The starting design was an 80-residue, largely helical minibinder directed at a SnoaL-like domain-containing protein from Bacillales. It had no reliably modelled position on that target. All structures and outcomes here were computed, and none came from a binding experiment.

Target sequence: MLKKDVAVSLSIGKFDEAHSYLSEDVKWNIVNDRVLNGFDKVEEYFKPISKYFDSVTTNFSVDEVIETEEKVVIVGTAVFYKNDEKINIIEACDVYFFDGNKVVELKSYCIPLDKEKWEDF

Starting binder: GESPLERAERLARRAANDDSPEAAVELWELFDRLEDSGELERIRNSPRFRRIERLVRRLPRFFRMFFYPFFSDYFLSFFQ

Computed backbone of the complex, before any changes:
């Protein structure tokens, strides 16, 4: 897979297809929350999140993909639906750091939008 | 057996006190079922539900943002 394909897959919650591209010593910095160190710890958090994404109807918009030689930045918007009604909207920026074809660090900025702003989506 | 609300409190305690991602997902799945059945609305004002809400507020922020549909004031407090 291309680096940007790995990054998009992880950002939209398709962990099963992309997890093999995470290094054993990967670090996940969830900004303003915590830092998770190592594949096992990252997987421990990523798998429940992916299951949540599969359990609701999710519309992921990838707004920007910025790629350098060793980094991919995904800027996106996730709209979550249940019974055809919006239940959550999250704006996200995920920065993926690569060493070769493996992700060695992920830095996530996740911002849930106030409900008054949901009418724009 | 254990009532759904008793189970929810047990899962919330494990998720918050033991830092258990698995318990957080189980709690989320349980709340999803209670919402679908209409039971969540009936219990929303109970003292046990308020205890569960306080426990959920202690979860890592990343998990808390997925619970906001179940708590009417919950969304506004996640990042305030």
């Amino acid at each position: 897979m291309l680096k940007k394909d790995v990054a998009v897959s992880l950002s939209i919650g398709k962990f099963d297809e992309a997890h093999s591209y995470l290094s054993e010593d990967v670090k996940w910095n969830i900004v303003n929350d915590r830092v998770l160190n190592g594949f096992d710890k990252v997987e421990e958090y990523f798998k429940p999140i992916s299951k949540y994404f599969d359990s609701v109807t999710t519309n992921f918009s990838v707004d920007e993909v910025i790629e350098t030689e060793e980094k991919v930045v995904i800027v996106g918007t996730a709209v979550f639906y249940k019974n055809d009604e919006k239940i959550n909207i999250i704006e996200a920026c995920d920065v993926y750091f690569f060493d070769g074809n493996k992700v060695v660090e992920l830095k996530s900025y996740c911002i849930p939008l106030d409900k008054e702003k949901w009418e724009d989506f | 057996g254990e009532s759904p609300l008793e189970r929810a409190e047990r899962l919330a305690r494990r998720a918050a006190n033991d830092d258990s991602p698995e318990a957080a997902v189980e709690l989320w799945e349980l709340f999803d079922r209670l919402e679908d059945s209409g039971e969540l609305e009936r219990i929303r004002n109970s003292p046990r539900f308020r205890r569960i809400e306080r426990l959920v507020r202690r979860l890592p922020r990343f998990f808390r943002m997925f619970f906001y549909p179940f708590f009417s004031d919950y969304f506004l407090s996640f990042f305030q």

Each round made replacements in the reference, meaning the best binder up to that point.

Round 1 introduced R61I/F62H, and predicted affinity rose greatly. The binder now had a defined pose, with both positions in its fifth helix. Ile61 lay against target Asp33, Cys110 and Pro112 and made a backbone hydrogen bond to Asp33, while His62 nestled among target Trp28, Ile30, Ile49 and Cys110. This largely nonpolar surface plausibly suited isoleucine better than arginine, though the replacements shared the credit. The pair became the reference.

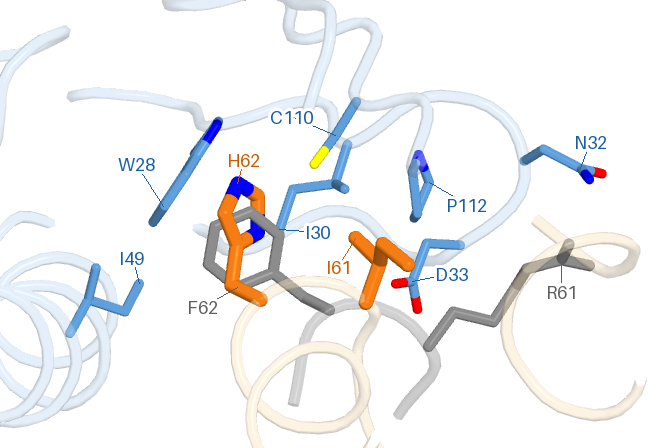
R61I/F62H near target Trp28, Ile30, Asp33, Ile49, Cys110 and Pro112, with old side chains gray, new ones orange and target residues blue. These views use one predicted model apiece and draw its polar contacts as dashes; the discussion ignores those that don't recur across predictions.

With V25A/F63Y in round 2, the binder was likely on par with the reference. Ala25, in the second helix, only grazed target Pro48 and Lys51, where valine had packed. Tyr63 kept phenylalanine's contacts with target Tyr45, Pro48 and Ile49 and added a hydrogen bond to the Tyr45 backbone. Binder His62 also gained bonds to Tyr45, but binder Asp19 lost its links to target Lys41 and Tyr45. Gains and losses may have cancelled, and the reference stayed.

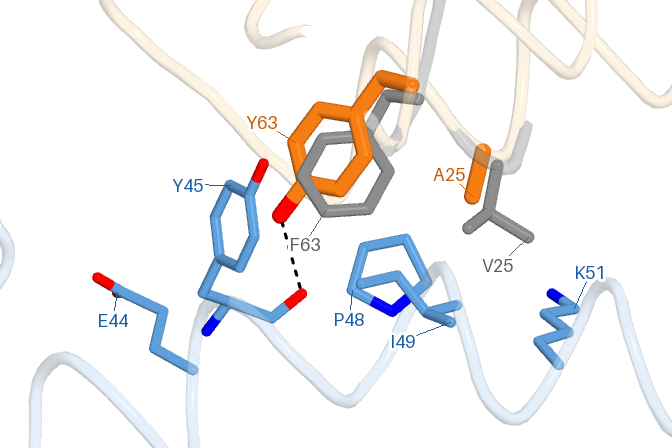
V25A/F63Y beside target Tyr45, Pro48, Ile49 and Lys51.

Given P21Q/Q80M in round 3, the binder's hold was expected to loosen sharply. Pro21, in the second helix, had rested on target Glu44, Tyr45 and Pro48, whereas glutamine reached only Pro48. Binder Asp19 again lost target Lys41 and Tyr45. The terminal Gln80 had scarcely met the target and methionine made no lasting contact, so losing the compact, rigid proline seemed the likelier cause.

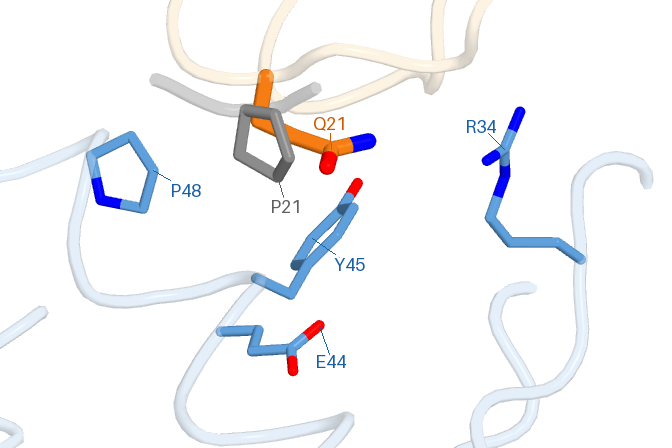
P21Q beside target Glu44, Tyr45 and Pro48.

Round 4 made H62L/F66L, and predicted affinity decreased. Leu62 still met target Trp28, Ile30 and Ile49 but missed Cys110, and binder Ile61 slipped off target Cys110 and Pro112. In the same helix, Leu66 touched target Tyr52 as phenylalanine had. A flat ring may have fitted position 62 better than a branched chain.

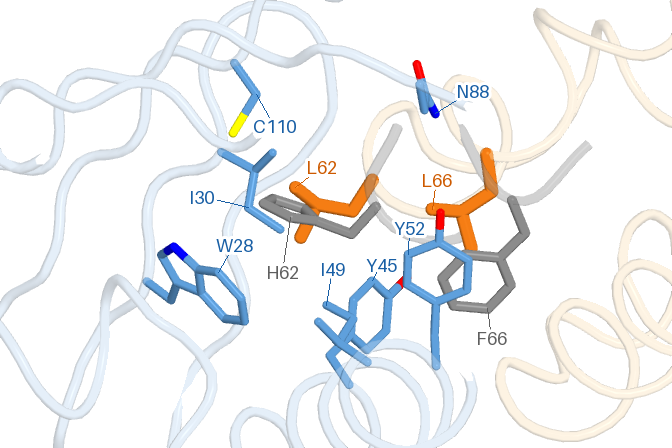
H62L/F66L among target Trp28, Ile30, Ile49, Tyr52 and Cys110.

P69Q, in round 5, left the binder likely level with the reference. Glutamine leaned on target Ile87 just as proline had, suggesting that this fifth-helix contact did not need the ring. It was not kept.

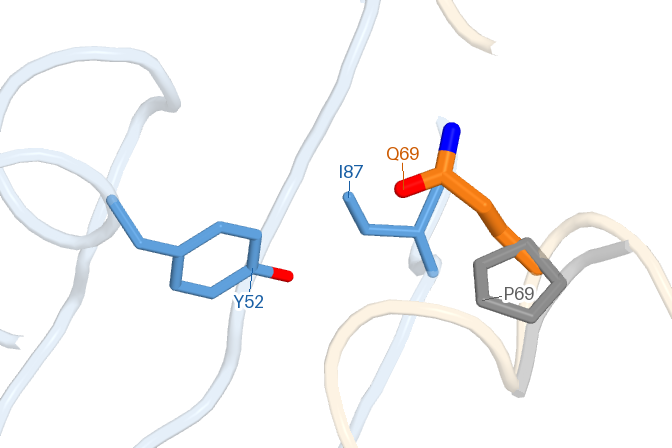
P69Q near target Tyr52 and Ile87.

With L59R/F66M in round 6, the modelled hold weakened greatly, and no dependable pose remained. Binder Phe66 had lain on target Tyr52, and the loop residue Leu59 had only brushed target Arg34. An arginine there might have been repelled by Arg34, but this round could not separate the replacements.

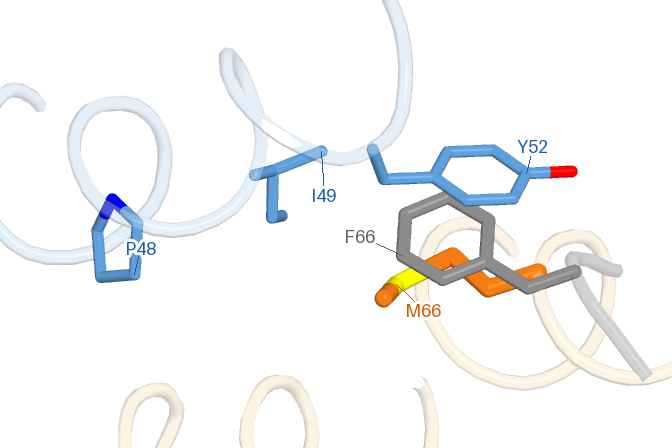
F66M beside target Pro48, Ile49 and Tyr52.

Round 7 brought P60N/D73P, and predicted affinity fell steeply as the pose again became uncertain. Pro60, just ahead of the fifth helix, had packed against target Arg34 and Tyr45, while Asp73 had no persistent contact. Removing one loop proline and adding another could have changed the backbone's shape at either site.

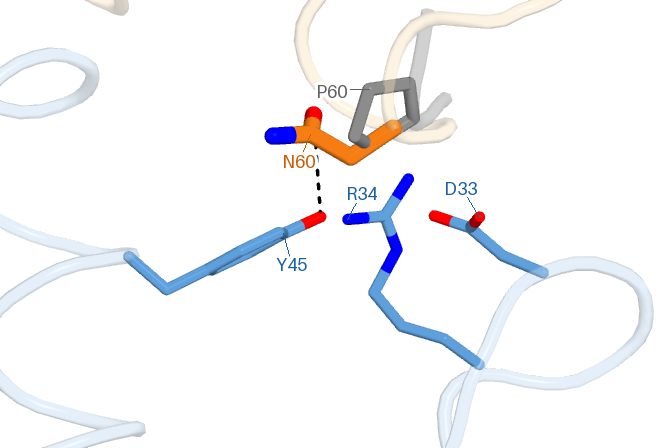
P60N near target Asp33, Arg34 and Tyr45.

Carrying L59F/M65K in round 8, the binder was likely far looser and could not be placed with confidence. Met65, in the fifth helix, had lain against target Phe80 and Ile90, with a backbone hydrogen bond to Asn88. A lysine charge would probably be costly on that greasy patch. Yet both variants that replaced binder Leu59 had lost the pose, so that leucine may have mattered despite its slight contact.

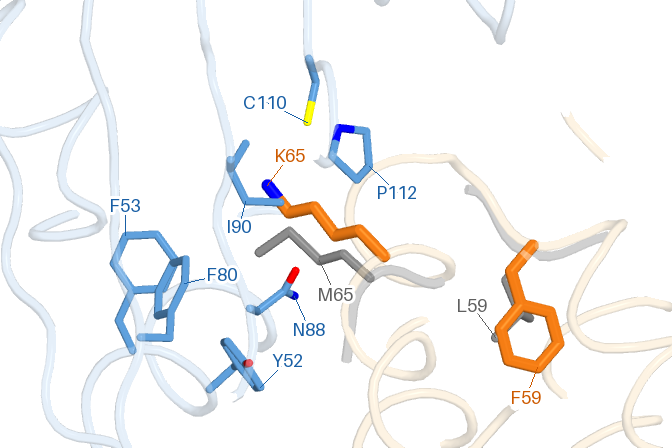
L59F/M65K with target Tyr52, Phe80, Asn88 and Ile90.

With I61R/L76E in round 9, the hold was predicted to slacken drastically, and the model found no settled pose. The loop residue Leu76 had made no regular contact, whereas Ile61 had covered target Asp33, Cys110 and Pro112. Restoring the original arginine was therefore the stronger suspect.

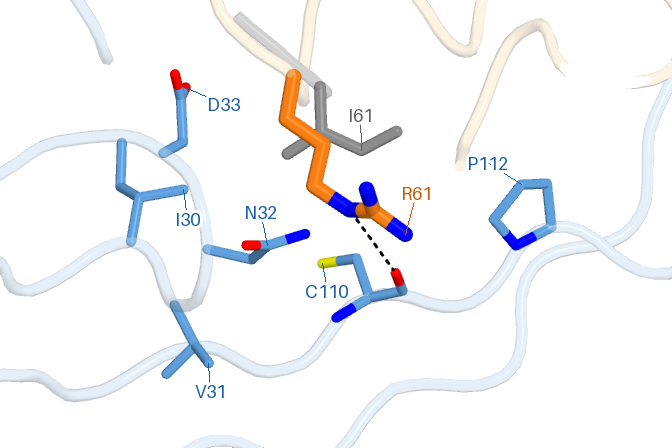
I61R near target Asp33, Cys110 and Pro112.

Round 10 tested I61K alone, and computed affinity decreased. Lysine kept the backbone bond to target Asp33, reached Ile30 and hydrogen-bonded to the Cys110 backbone, but gave up Pro112. It formed no salt bridge with Asp33. Together with the arginine results, this suggested that the site preferred compact nonpolar bulk to a long positive side chain.

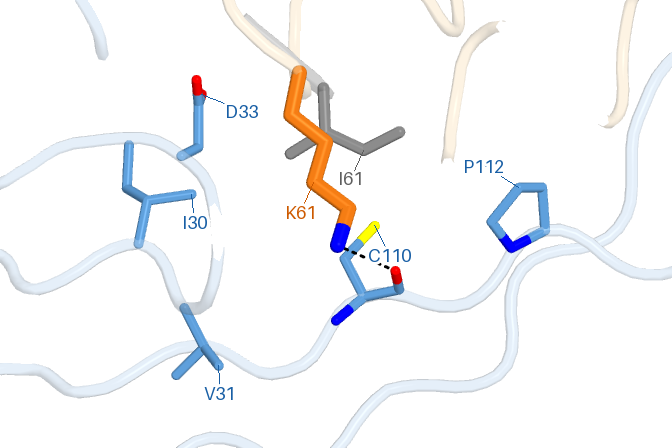
I61K near target Ile30, Asp33, Cys110 and Pro112.

D32E/M65I, in round 11, gave a binder likely comparable to the reference. In the second helix, Glu32 preserved aspartate's salt bridge to target Lys82, though not its packing. Ile65 retained target Ile90 but lost Phe80 and the bond to Asn88, and binder Trp28 left target Val56. Keeping each position's chemical character apparently sufficed, but the pair was not adopted.

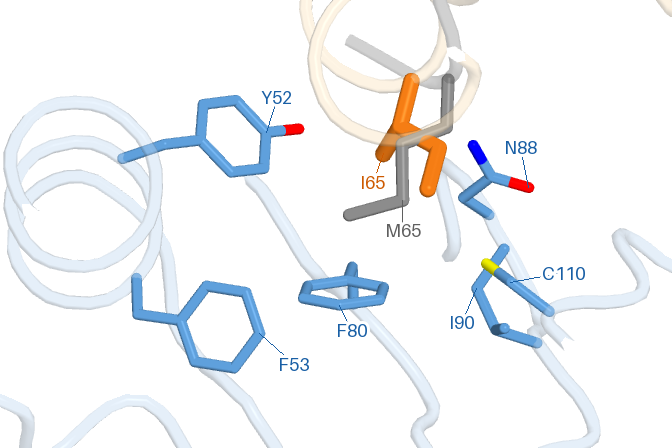
M65I near target Phe80, Asn88 and Ile90.

With F66M alone in round 12, the hold was expected to tighten. Methionine packed on target Tyr52 as phenylalanine had, while binder Val25 lost target Lys51 and binder Tyr68 lost target Asn88. These contacts did not explain the gain, although a flexible chain may have settled more easily. F66M joined the reference, and its result pointed to L59R as the trouble in round 6.

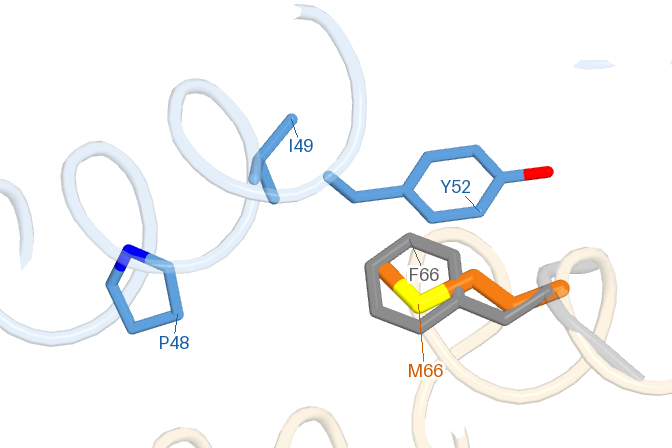
F66M with target Pro48, Ile49 and Tyr52.

Round 13 made D19I/L76Y, and predicted affinity dropped. The loop residue Asp19 had formed salt bridges with target Arg34 and Lys41 and a hydrogen bond to Tyr45, none of which isoleucine could supply. Position 76 stayed out of steady contact, so the missing carboxylate was the probable cause.

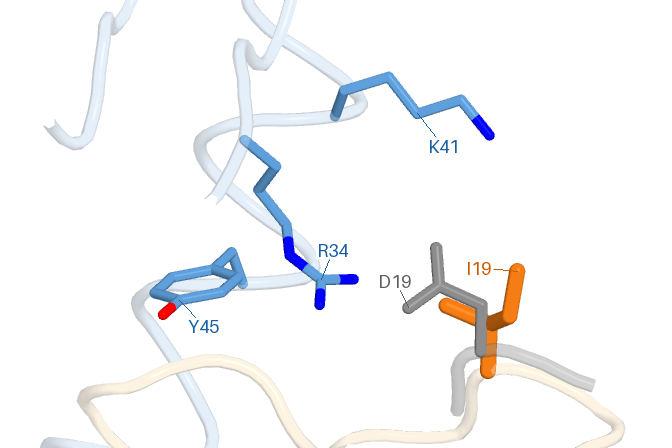
D19I near target Arg34, Lys41 and Tyr45.

With V25G/H62Y in round 14, the binder was likely tighter. Tyr62 kept histidine's contacts with target Trp28, Ile30 and Ile49 and extended to Ser108 and Cys110. Gly25 merely skimmed target Pro48, which binder Pro21 also left. Elsewhere, binder Met66 gained target Ile49 and binder Phe79 gained target Pro112. The larger ring plausibly filled its pocket better, though glycine may have contributed. Both replacements entered the reference.

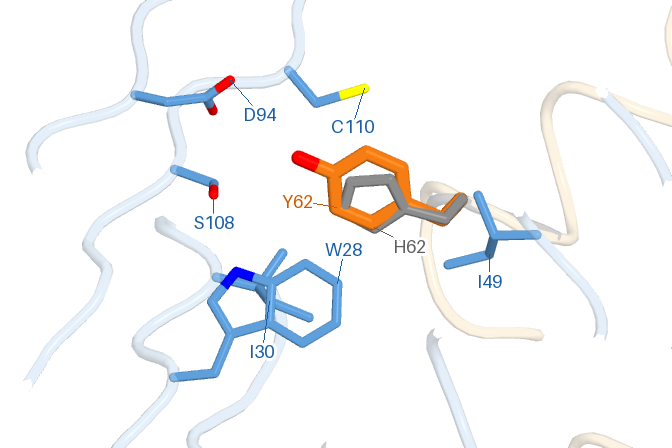
H62Y among target Trp28, Ile30, Ile49, Ser108 and Cys110.

Given P21V/M66D in round 15, the modelled hold loosened greatly, and the binder took a different pose. Val21 met target Lys51 instead of Glu44 and Tyr45. Asp66 stayed against target Tyr52 and hydrogen-bonded to it and Asn88, but abandoned Ile49. The new polar bonds apparently did not repay the lost nonpolar packing, and either replacement could have driven the shift.

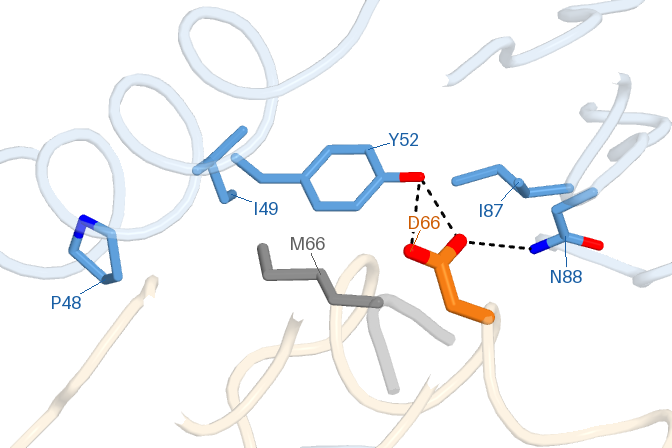
P21V/M66D, seen at position 66 with target Ile49, Tyr52 and Asn88.

Round 16 tried F79M, and predicted affinity matched the reference, which stayed. Phenylalanine in the binder's tail had touched target Pro112, while methionine found no stable partner. That contact evidently counted for little.

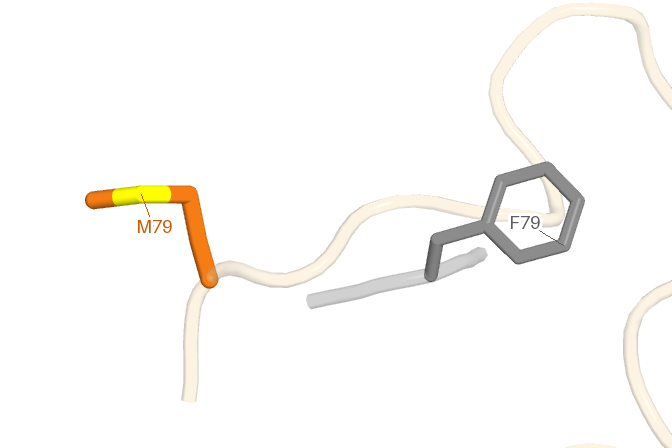
F79M, with the old binder overlaid on the new pose and no target residue near enough to draw.

Y68S, in round 17, left the binder likely about as tight as before. This fifth-helix position traded packing on target Trp118 for a hydrogen bond to Asn88. Salt bridges also appeared from binder Arg64 to target Asp33 and from binder Asp73 to target Lys115. These may have offset the missing ring, and the reference was retained.

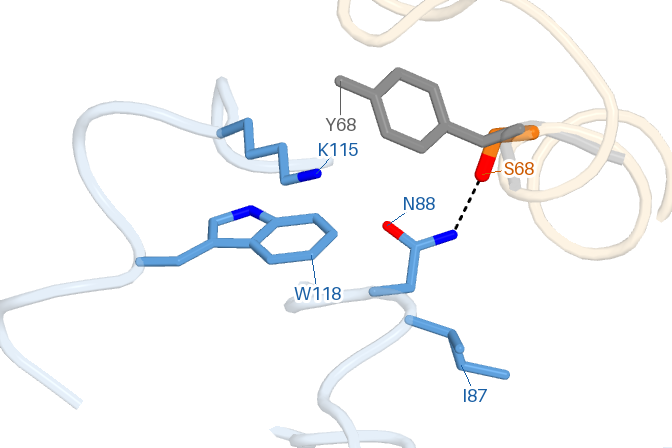
Y68S near target Asn88, Lys115 and Trp118.

With E35D/F63Y in round 18, the hold was predicted to loosen. Asp35, in the second helix, came just within reach of target Lys82, where glutamate had made no steady contact. Tyr63 again bonded to the target Tyr45 backbone, but binder Asp19 lost its bond to Tyr45, binder Tyr62 left target Ser108, and binder Trp28 left target Val56. The added hydroxyl may have nudged its neighbours out of place.

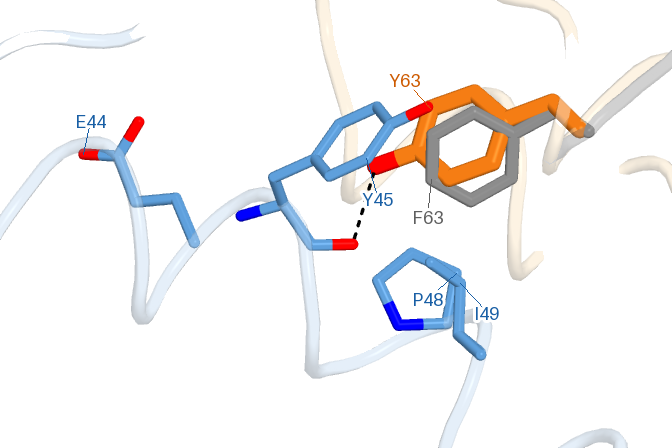
F63Y beside target Glu44, Tyr45, Pro48 and Ile49.

Round 19 isolated F63Y, and computed affinity decreased. Tyrosine kept the ring's packing and made the same backbone bond, while binder Trp28 again lost target Val56. That loss had been tolerated in round 11, so the contacts offered no full explanation. In no variant had the extra hydrogen bond brought a net gain, perhaps because it barely repaid stripping water from the hydroxyl.

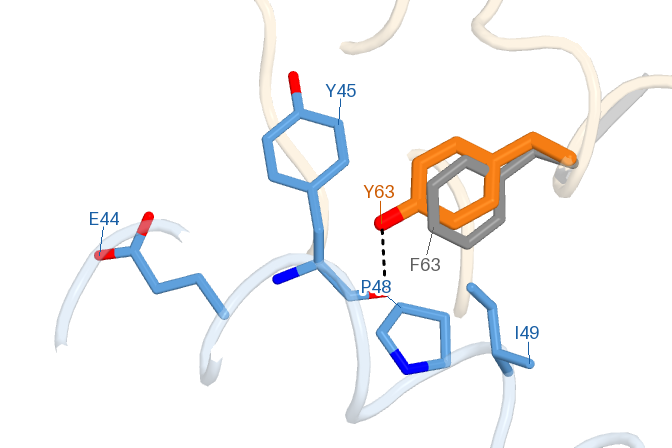
F63Y with target Tyr45, Pro48 and Ile49.

The best design overall was the reference from round 14, which differed from the start by V25G/R61I/F62Y/F66M. It had a confidently modelled interface and was predicted to bind far better than the starting design.

Final binder: GESPLERAERLARRAANDDSPEAAGELWELFDRLEDSGELERIRNSPRFRRIERLVRRLPIYFRMMFYPFFSDYFLSFFQ

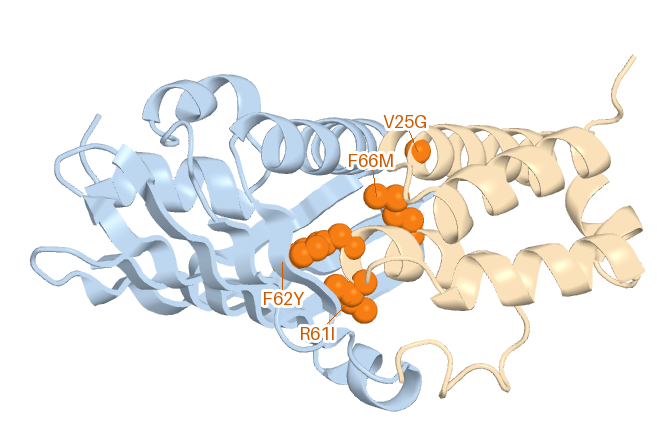
The final complex, with the target pale blue, the binder pale orange and the side chains that differ from the start as orange spheres.

For this target, the predictions favored a mostly nonpolar binder face built on the fifth helix. They preferred isoleucine at 61 against target Cys110 and Pro112, tyrosine at 62 in the pocket of target Trp28, Ile30 and Ile49, and phenylalanine at 63 against target Tyr45 and Pro48. Methionine or isoleucine served at 65 beside target Ile90, and flexible methionine suited 66 beside target Ile49 and Tyr52.

Around that core, the better models kept binder Asp19 facing target Arg34 and Lys41, an acid at 32 facing target Lys82, and Pro21, Leu59 and Pro60, although these positions were only changed in pairs. Binder Trp28 on target Tyr52, and salt bridges from binder Glu29 and Asp36 to target Lys51 and Lys82, were present but untested. Binder positions 68, 69 and 79 tolerated the replacements tried, and 25 needed no side chain. The predictions discouraged positive charge at 61 and an added hydroxyl at 63 and, on evidence from paired replacements, charges at 65 or 66. Extra hydrogen bonds were a poor guide to predicted affinity, and well-fitted nonpolar packing appeared to matter more.